Researcher: The target is a DUF1579 domain-containing protein from a Verrucomicrobiota bacterium.

Target sequence: MRNYLAAILFLCVFVSAQAQHDQGGSPPASKANDTFNLIKALAGDWQGSYEWIGKNRKGPMNARYYLTGNGTAVVEDLITDGNPNMTTVYHLDGADLRATHYCAAGNQPRLKATSTDDVNKVVKFHMVDITNMPTPEAGHVRDLELRLTSPSQITILFTFVGSGKESVERIELARKA

Starting minibinder: SAKEELIAEIIRSAEAAGVEPEDLEEVIEAMEKTDEDDPEEKKELAEEAEKVAKQYGFDKRAIELALVLLD

The predicted pose of the binder on its target:
Amino acid sequence: MRNYLAAILFLCVFVSAQAQHDQGGSPPASKANDTFNLIKALAGDWQGSYEWIGKNRKGPMNARYYLTGNGTAVVEDLITDGNPNMTTVYHLDGADLRATHYCAAGNQPRLKATSTDDVNKVVKFHMVDITNMPTPEAGHVRDLELRLTSPSQITILFTFVGSGKESVERIELARKA
Amino acid sequence: SAKEELIAEIIRSAEAAGVEPEDLEEVIEAMEKTDEDDPEEKKELAEEAEKVAKQYGFDKRAIELALVLLD
Repeated sequence: MRNYLAAILFLCVFVSAQAQHDQGGSPPASKANDTFNLIKALAGDWQGSYEWIGKNRKGPMNARYYLTGNGTAVVEDLITDGNPNMTTVYHLDGADLRATHYCAAGNQPRLKATSTDDVNKVVKFHMVDITNMPTPEAGHVRDLELRLTSPSQITILFTFVGSGKESVERIELARKA
Repeated sequence: SAKEELIAEIIRSAEAAGVEPEDLEEVIEAMEKTDEDDPEEKKELAEEAEKVAKQYGFDKRAIELALVLLD
């Protein structure tokens, strides 16, 4: 009777600890991994356009996605005037989904996914650090959003910042036939 | 001002990329005079920036990133 009550109380403590652990953070590896699998599915060739919102600066843009690192990384080459002049590499880091952006501005924002909307297939990345900045005010990507709304149509939003100014680039891509 | 600070940052970035200060003079002048609502001044600025890009072998995209914050 006493030993049985002690066992019951011990199980309740373990269950409560597990519930608090689960409430404090869903297993991020499953969510990050599912999102990364959607990014891997982008492999192939894409065509479309870019626009700097509210700036009347726009033009054609193509993209190529491919896997490297034995399937552990997805390379995104964004192509204007026939040149792959920006590259973003997506990869997992344990439970985190990461992106490193190789900017035409010559710096490398390193970003981490901060939110995922599984219904609308939207992932938002925010910069955690950056390399090759000549000054703290130099222009760079601070945020990246992927909208993976269908297998054949995606939107990319880059938030580009510098010297207290901000501009958003919207990229619309359709999978090449 | 915010415009003056942005122009100074563009100059610092170009010099860090190896552009000689004298090669930036016409771009700087165009940046200073460009009205964001004047299409002809914007076109002139883009032409001067493209000359520097050709001279130093820069990607046109790098120039666009510098100019997009100016707008």

Modeller: All structures and effects on binding here are predictions, plausible estimates that have not been measured.

Researcher: What happens when the binder takes Leu6 to Lys, Arg61 to Glu and Leu69 to Phe?

Modeller: The mutant ranks far lower and is set aside. It has no reliable pose, so only the old contacts offer clues. Leu6 merely grazes the target's Ser163, but Arg61 forms a salt bridge with the target's Glu169, and Leu69 rests against its Phe160, Val161 and Gly162. Reversing the charge at 61 could create repulsion, and a ring at 69 might not fit, though neither can be singled out.

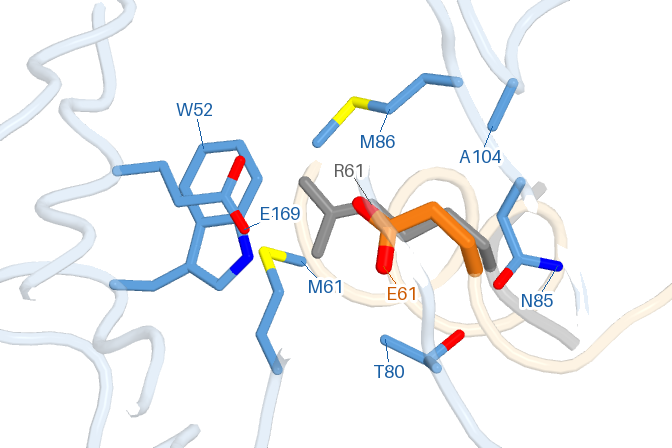
Arg61 to Glu near the target's Met86, Ala104 and Glu169, with the old side chain gray, the new one orange and target residues blue. Only one of the repeated predictions is pictured each time, with dashes for its possible hydrogen bonds; the description keeps to bonds found in a majority of the models.

Researcher: What about Glu5 to Lys with Asp37 to Ser?

Modeller: Predicted binding is essentially unchanged, so the starting sequence remains the working design. The pose shifts, but either residue at 5, in the first helix, only brushes the target's Ser163. Loop position 37 makes no lasting contact before or after.

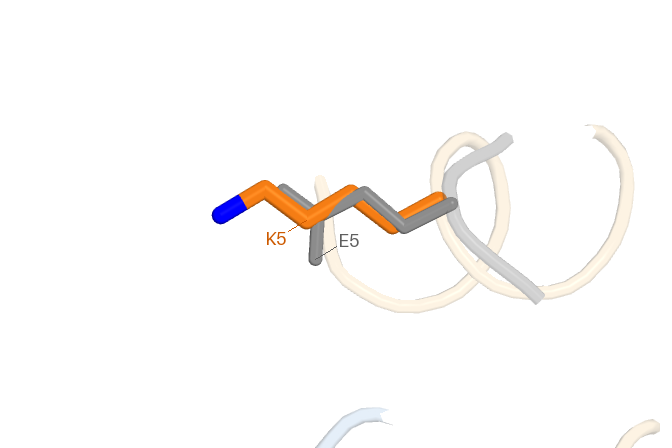
Glu5 to Lys, with no target residue close enough to draw.

Researcher: And Glu64 to Gln, in the fourth helix?

Modeller: It ranks about level and is not kept. Like glutamate, glutamine packs against the target's Tyr50 and hydrogen-bonds to it, and it adds a hydrogen bond to the target's Trp52. Elsewhere, binder Glu9 loses its packing on target Ala138. The negative charge at 64 appears dispensable.

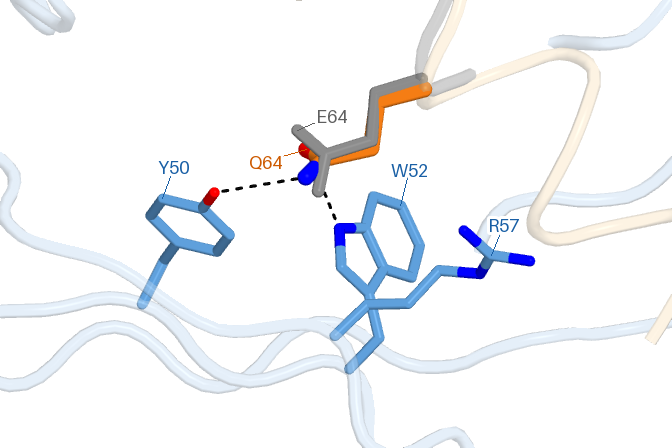
Glu64 to Gln beside the target's Tyr50, Trp52 and Arg57.

Researcher: How does Glu9 to Ile fare, in the first helix?

Modeller: Predicted binding is greatly improved, and this becomes the working design. Glu9 hydrogen-bonds to the target's Thr135 and packs on Ala138, whereas isoleucine has no persistent target contact. Its neighbors engage instead: binder Glu5 packs on target Ala138 and hydrogen-bonds to the Gly139 backbone, while binder Arg12 bonds to the target's Ala105 backbone. Binder Val68 and Leu69 give up some packing. The benefit seems indirect, perhaps because removing the glutamate lets the helix settle differently against these loops.

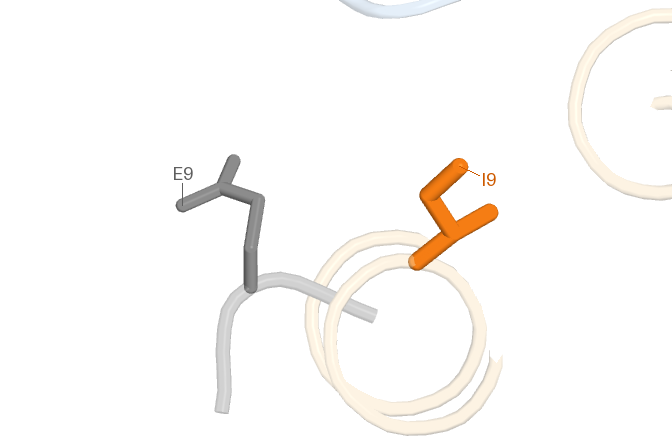
Glu9 to Ile, with the old binder laid onto the new pose and no target residue close enough to draw.

Researcher: What does Lys60 to His do?

Modeller: The ranking hardly moves, and lysine stays. Both side chains, in the fourth helix, only skim the target's Asp81, so the positive charge probably contributes little.

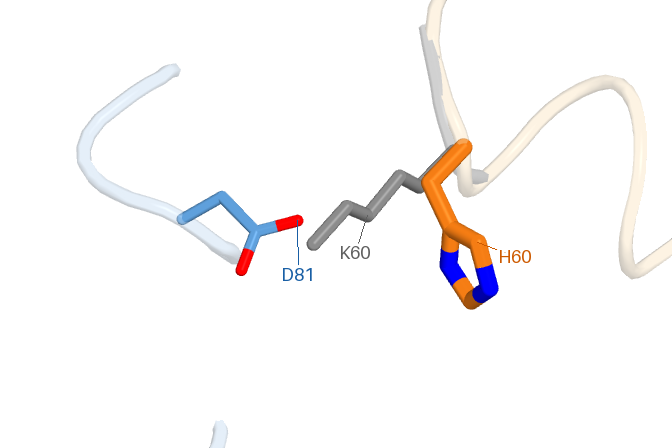
Lys60 to His near the target's Asp81.

Researcher: What about Glu5 to Ala?

Modeller: This leaves predicted binding about the same and is not adopted. Alanine loses the contacts with the target's Ala138 and Gly139, while the backbone of binder Ala2 gains a hydrogen bond to target Ser163. That may compensate, or Glu5's contacts may be worth little.

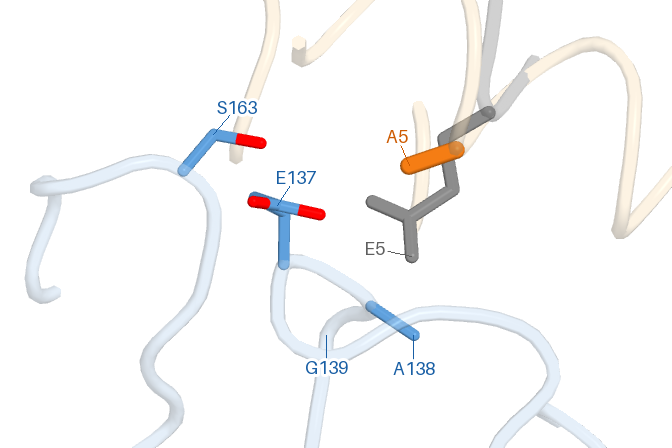
Glu5 to Ala near the target's Glu137, Ala138, Gly139 and Ser163.

Researcher: And Lys60 to Gln?

Modeller: It ranks alongside the working design, which stands. Glutamine is as marginal to the target's Asp81 as lysine is, and binder Asp71 loses its packing on target Lys55 at no evident cost.

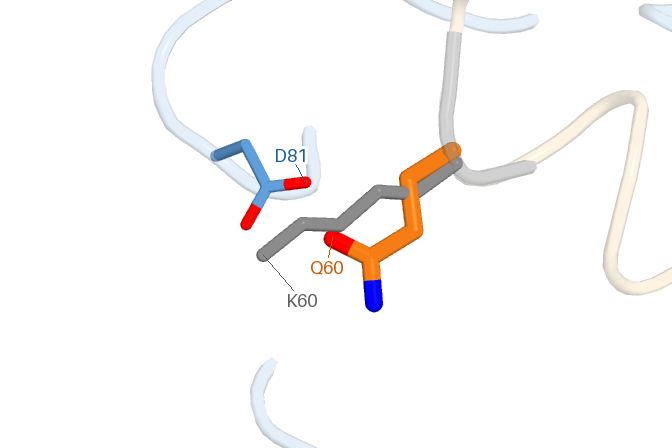
Lys60 to Gln near the target's Asp81.

Researcher: How do Lys60 to Tyr and Glu64 to Ile do together?

Modeller: Predicted binding is reduced, so both are dropped. Tyr60 has no regular target contact. Ile64 packs against the target's Tyr50 and Trp52 but cannot hydrogen-bond to Tyr50, as glutamate and glutamine both do. Losing that bond is a plausible cause, although the tyrosine substitution may share the blame.

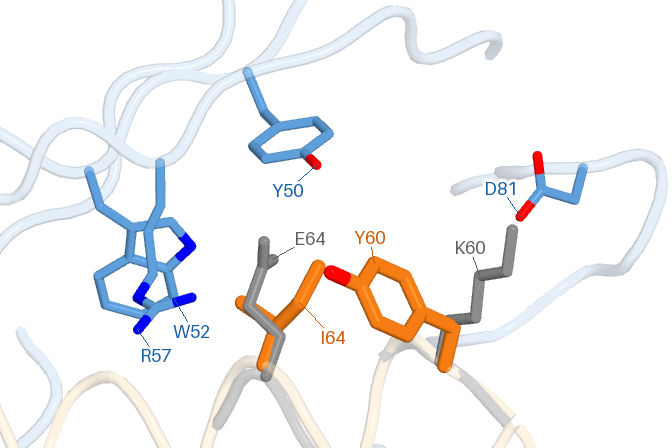
Glu64 to Ile and Lys60 to Tyr, with the target's Tyr50, Trp52, Arg57 and Asp81.

Researcher: What comes of Glu5 to Asp with Arg12 to Met?

Modeller: The pair ranks higher and becomes the working design. The shorter Asp5 keeps the contacts with the target's Ala138 and Gly139. At 12, also in the first helix, a hydrogen bond to the target's Ala105 backbone gives way to packing on Ala105 and Gly106. Such small residues leave a surface that a flexible, nonpolar methionine could cover well. Binder Val68 also regains target Ser167 while leaving Lys55, and binder Leu69 picks up target Val161 and Lys165. The credit cannot be divided between the substitutions.

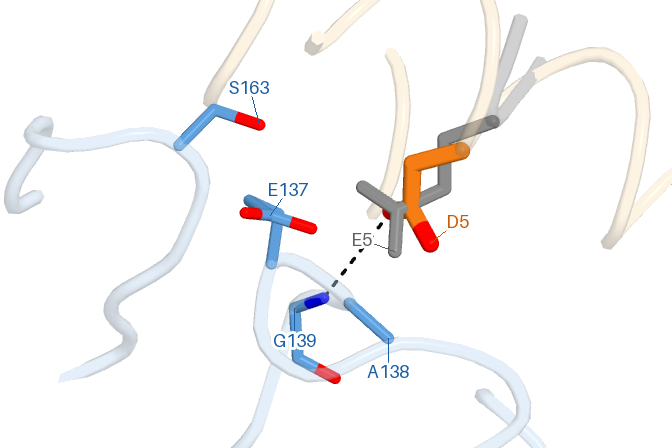
Glu5 to Asp near the target's Glu137, Ala138, Gly139 and Ser163.

Researcher: What about Ala8 to Arg, Leu65 to Met and Ala66 to Gly?

Modeller: Together they improve predicted binding, and all are carried into the working design. Ala8 makes no consistent contact, but arginine reaches from the first helix to pack on the target's Pro134 and hydrogen-bond to the Ala105 backbone, as Arg12 formerly did. In the fourth helix, Met65 retains leucine's contacts with the target's Trp52, Ala104, Ala105 and Phe160 and adds Met86 and Cys103. Its longer, unbranched chain may fill this hydrophobic pocket better. Position 66 stays out of contact.

Nearby, binder Arg61 shifts its packing from target Met86 and Ala104 to Tyr50 and Thr80, and binder Lys60 loses a salt bridge to target Asp81. Arg8 and Met65 are both plausible contributors, but neither is tried alone.

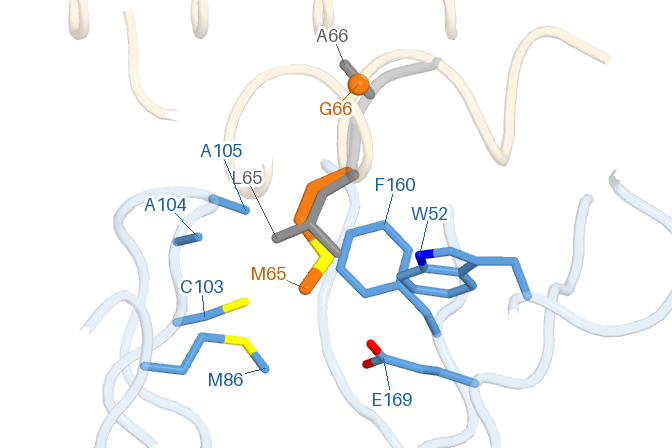
Leu65 to Met and Ala66 to Gly, with target residues including Trp52, Met86, Cys103 and Phe160.

Researcher: Does Ala46 to Ile matter, in the third helix?

Modeller: Predicted binding is much the same, so alanine stays. Even the larger side chain only grazes the target's Arg57, and binder Leu69 loses touch with target Val161.

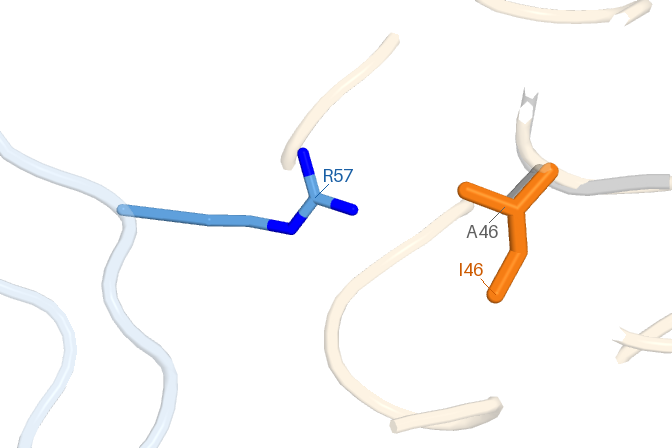
Ala46 to Ile near the target's Arg57.

Researcher: And Asp23 to Lys, in the second helix?

Modeller: The mutant ranks roughly even and is passed over. Neither residue holds a contact with the target, which probably explains why the charge reversal is tolerated.

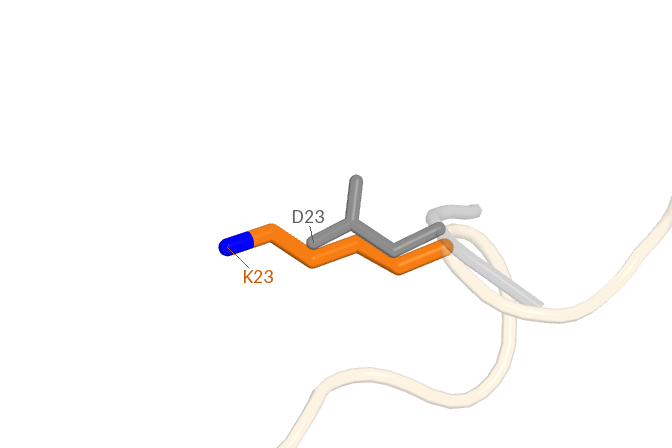
Asp23 to Lys, with no target residue close enough to draw.

Researcher: What happens with Glu20 to Pro, Glu26 to Asp and Glu29 to Lys?

Modeller: No real change in predicted binding follows, and none is kept. These positions, in a loop and the second helix, stay off the interface, though binder Leu69 again slips off target Val161.

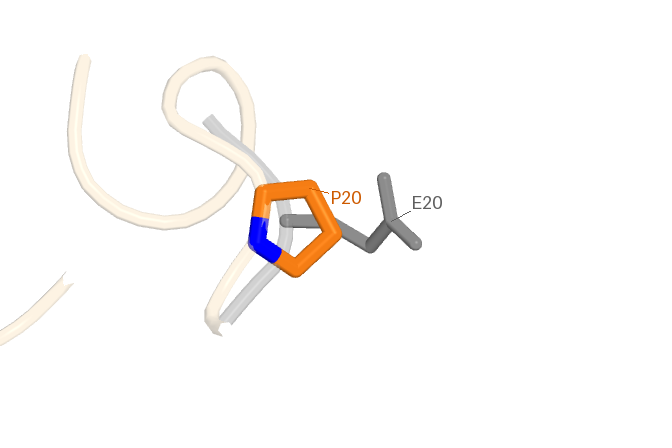
Glu20 to Pro, with no target residue close enough to draw.

Researcher: How about Glu25 to Ala with Glu41 to Gln?

Modeller: The ranking holds steady, as does the working design. These substitutions remove negative charges from the second and third helices, at sites that engage the target neither before nor after.

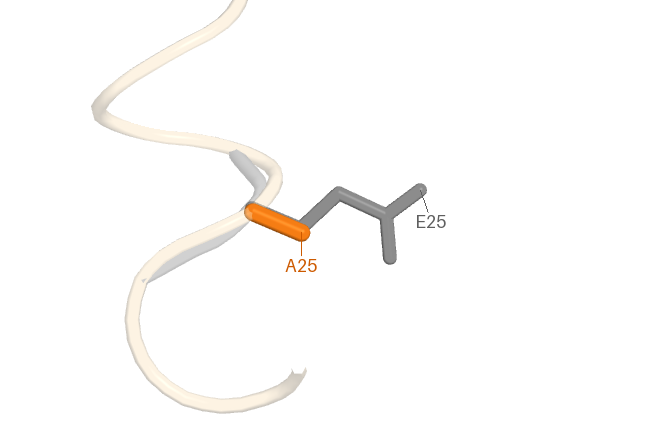
Glu25 to Ala, with no target residue close enough to draw.

Researcher: And Glu20 to Pro alone?

Modeller: Predicted binding is practically unchanged, so glutamate remains. Proline restricts the backbone, but this loop, which makes no target contact at 20, seems to accommodate it.

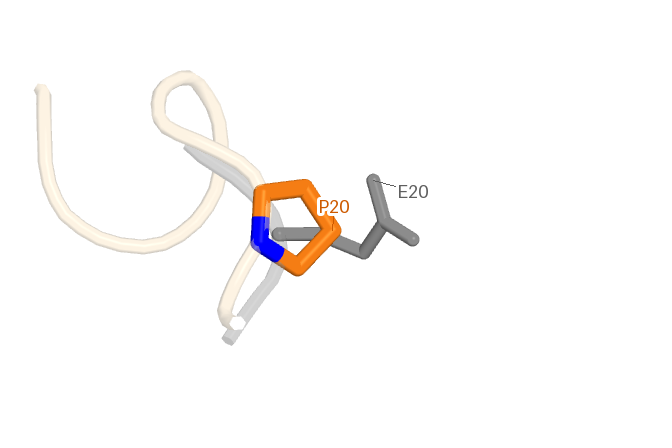
Glu20 to Pro as a single substitution, with no target residue close enough to draw.

Researcher: What does Leu69 to Glu do, in the fourth helix?

Modeller: It ranks lower and is discarded. Leucine packs against the target's Phe160, Val161, Gly162, Lys165 and Glu166. Glutamate keeps Gly162 and gains hydrogen bonds to Ser163 and, through its backbone, Lys165, but leaves Phe160 and Val161. The binder's Lys42 also ends up near the like-charged target Lys165. The new polar contacts apparently fail to repay the lost hydrophobic packing.

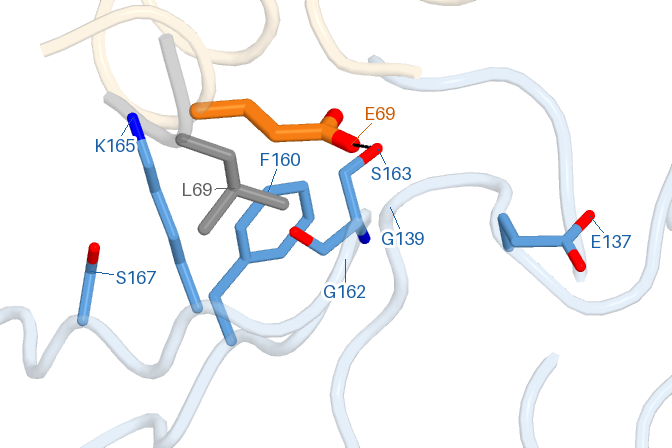
Leu69 to Glu among target residues including Phe160, Gly162, Ser163 and Lys165.

Researcher: Which design is best overall?

Modeller: The working design with Glu5 to Asp, Ala8 to Arg, Glu9 to Ile, Arg12 to Met, Leu65 to Met and Ala66 to Gly. It ranks far above the start, with a confidently predicted interface.

Final sequence: SAKEDLIRIIIMSAEAAGVEPEDLEEVIEAMEKTDEDDPEEKKELAEEAEKVAKQYGFDKRAIEMGLVLLD

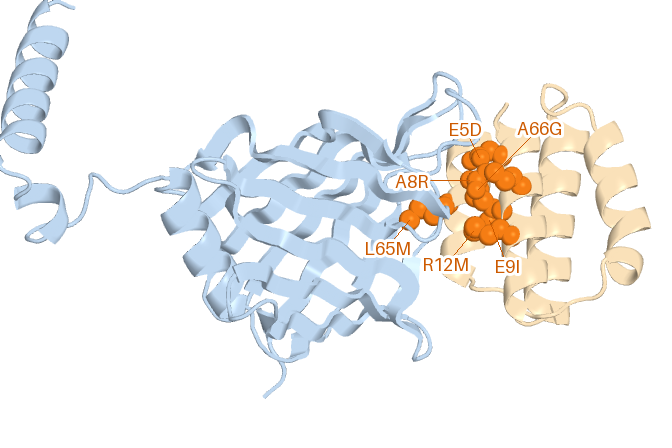
The whole final complex, with the target pale blue, the binder pale orange and side chains that differ from the start as orange spheres.

Researcher: What does this target want from a binder?

Modeller: The predictions favor a fourth helix that lays nonpolar side chains, Met65, Val68 and Leu69, across the target's Trp52 and Phe160. Polar partners border that patch: a hydrogen-bonding glutamate or glutamine at binder position 64 for target Tyr50, Arg61 for target Glu169, and Asp59 for target Asn85.

In the first helix, they favor isoleucine over glutamate at 9, the only gain traced to a single substitution. Arg8 and Met12 against the target's Ala105 loop are supported only in combinations, while position 5 is permissive. The polar swaps at 60 and those away from the interface make little difference.

The predictions argue against glutamate at 69 and, less certainly because other substitutions accompany them, against a negative charge at 61 or a side chain at 64 that cannot hydrogen-bond.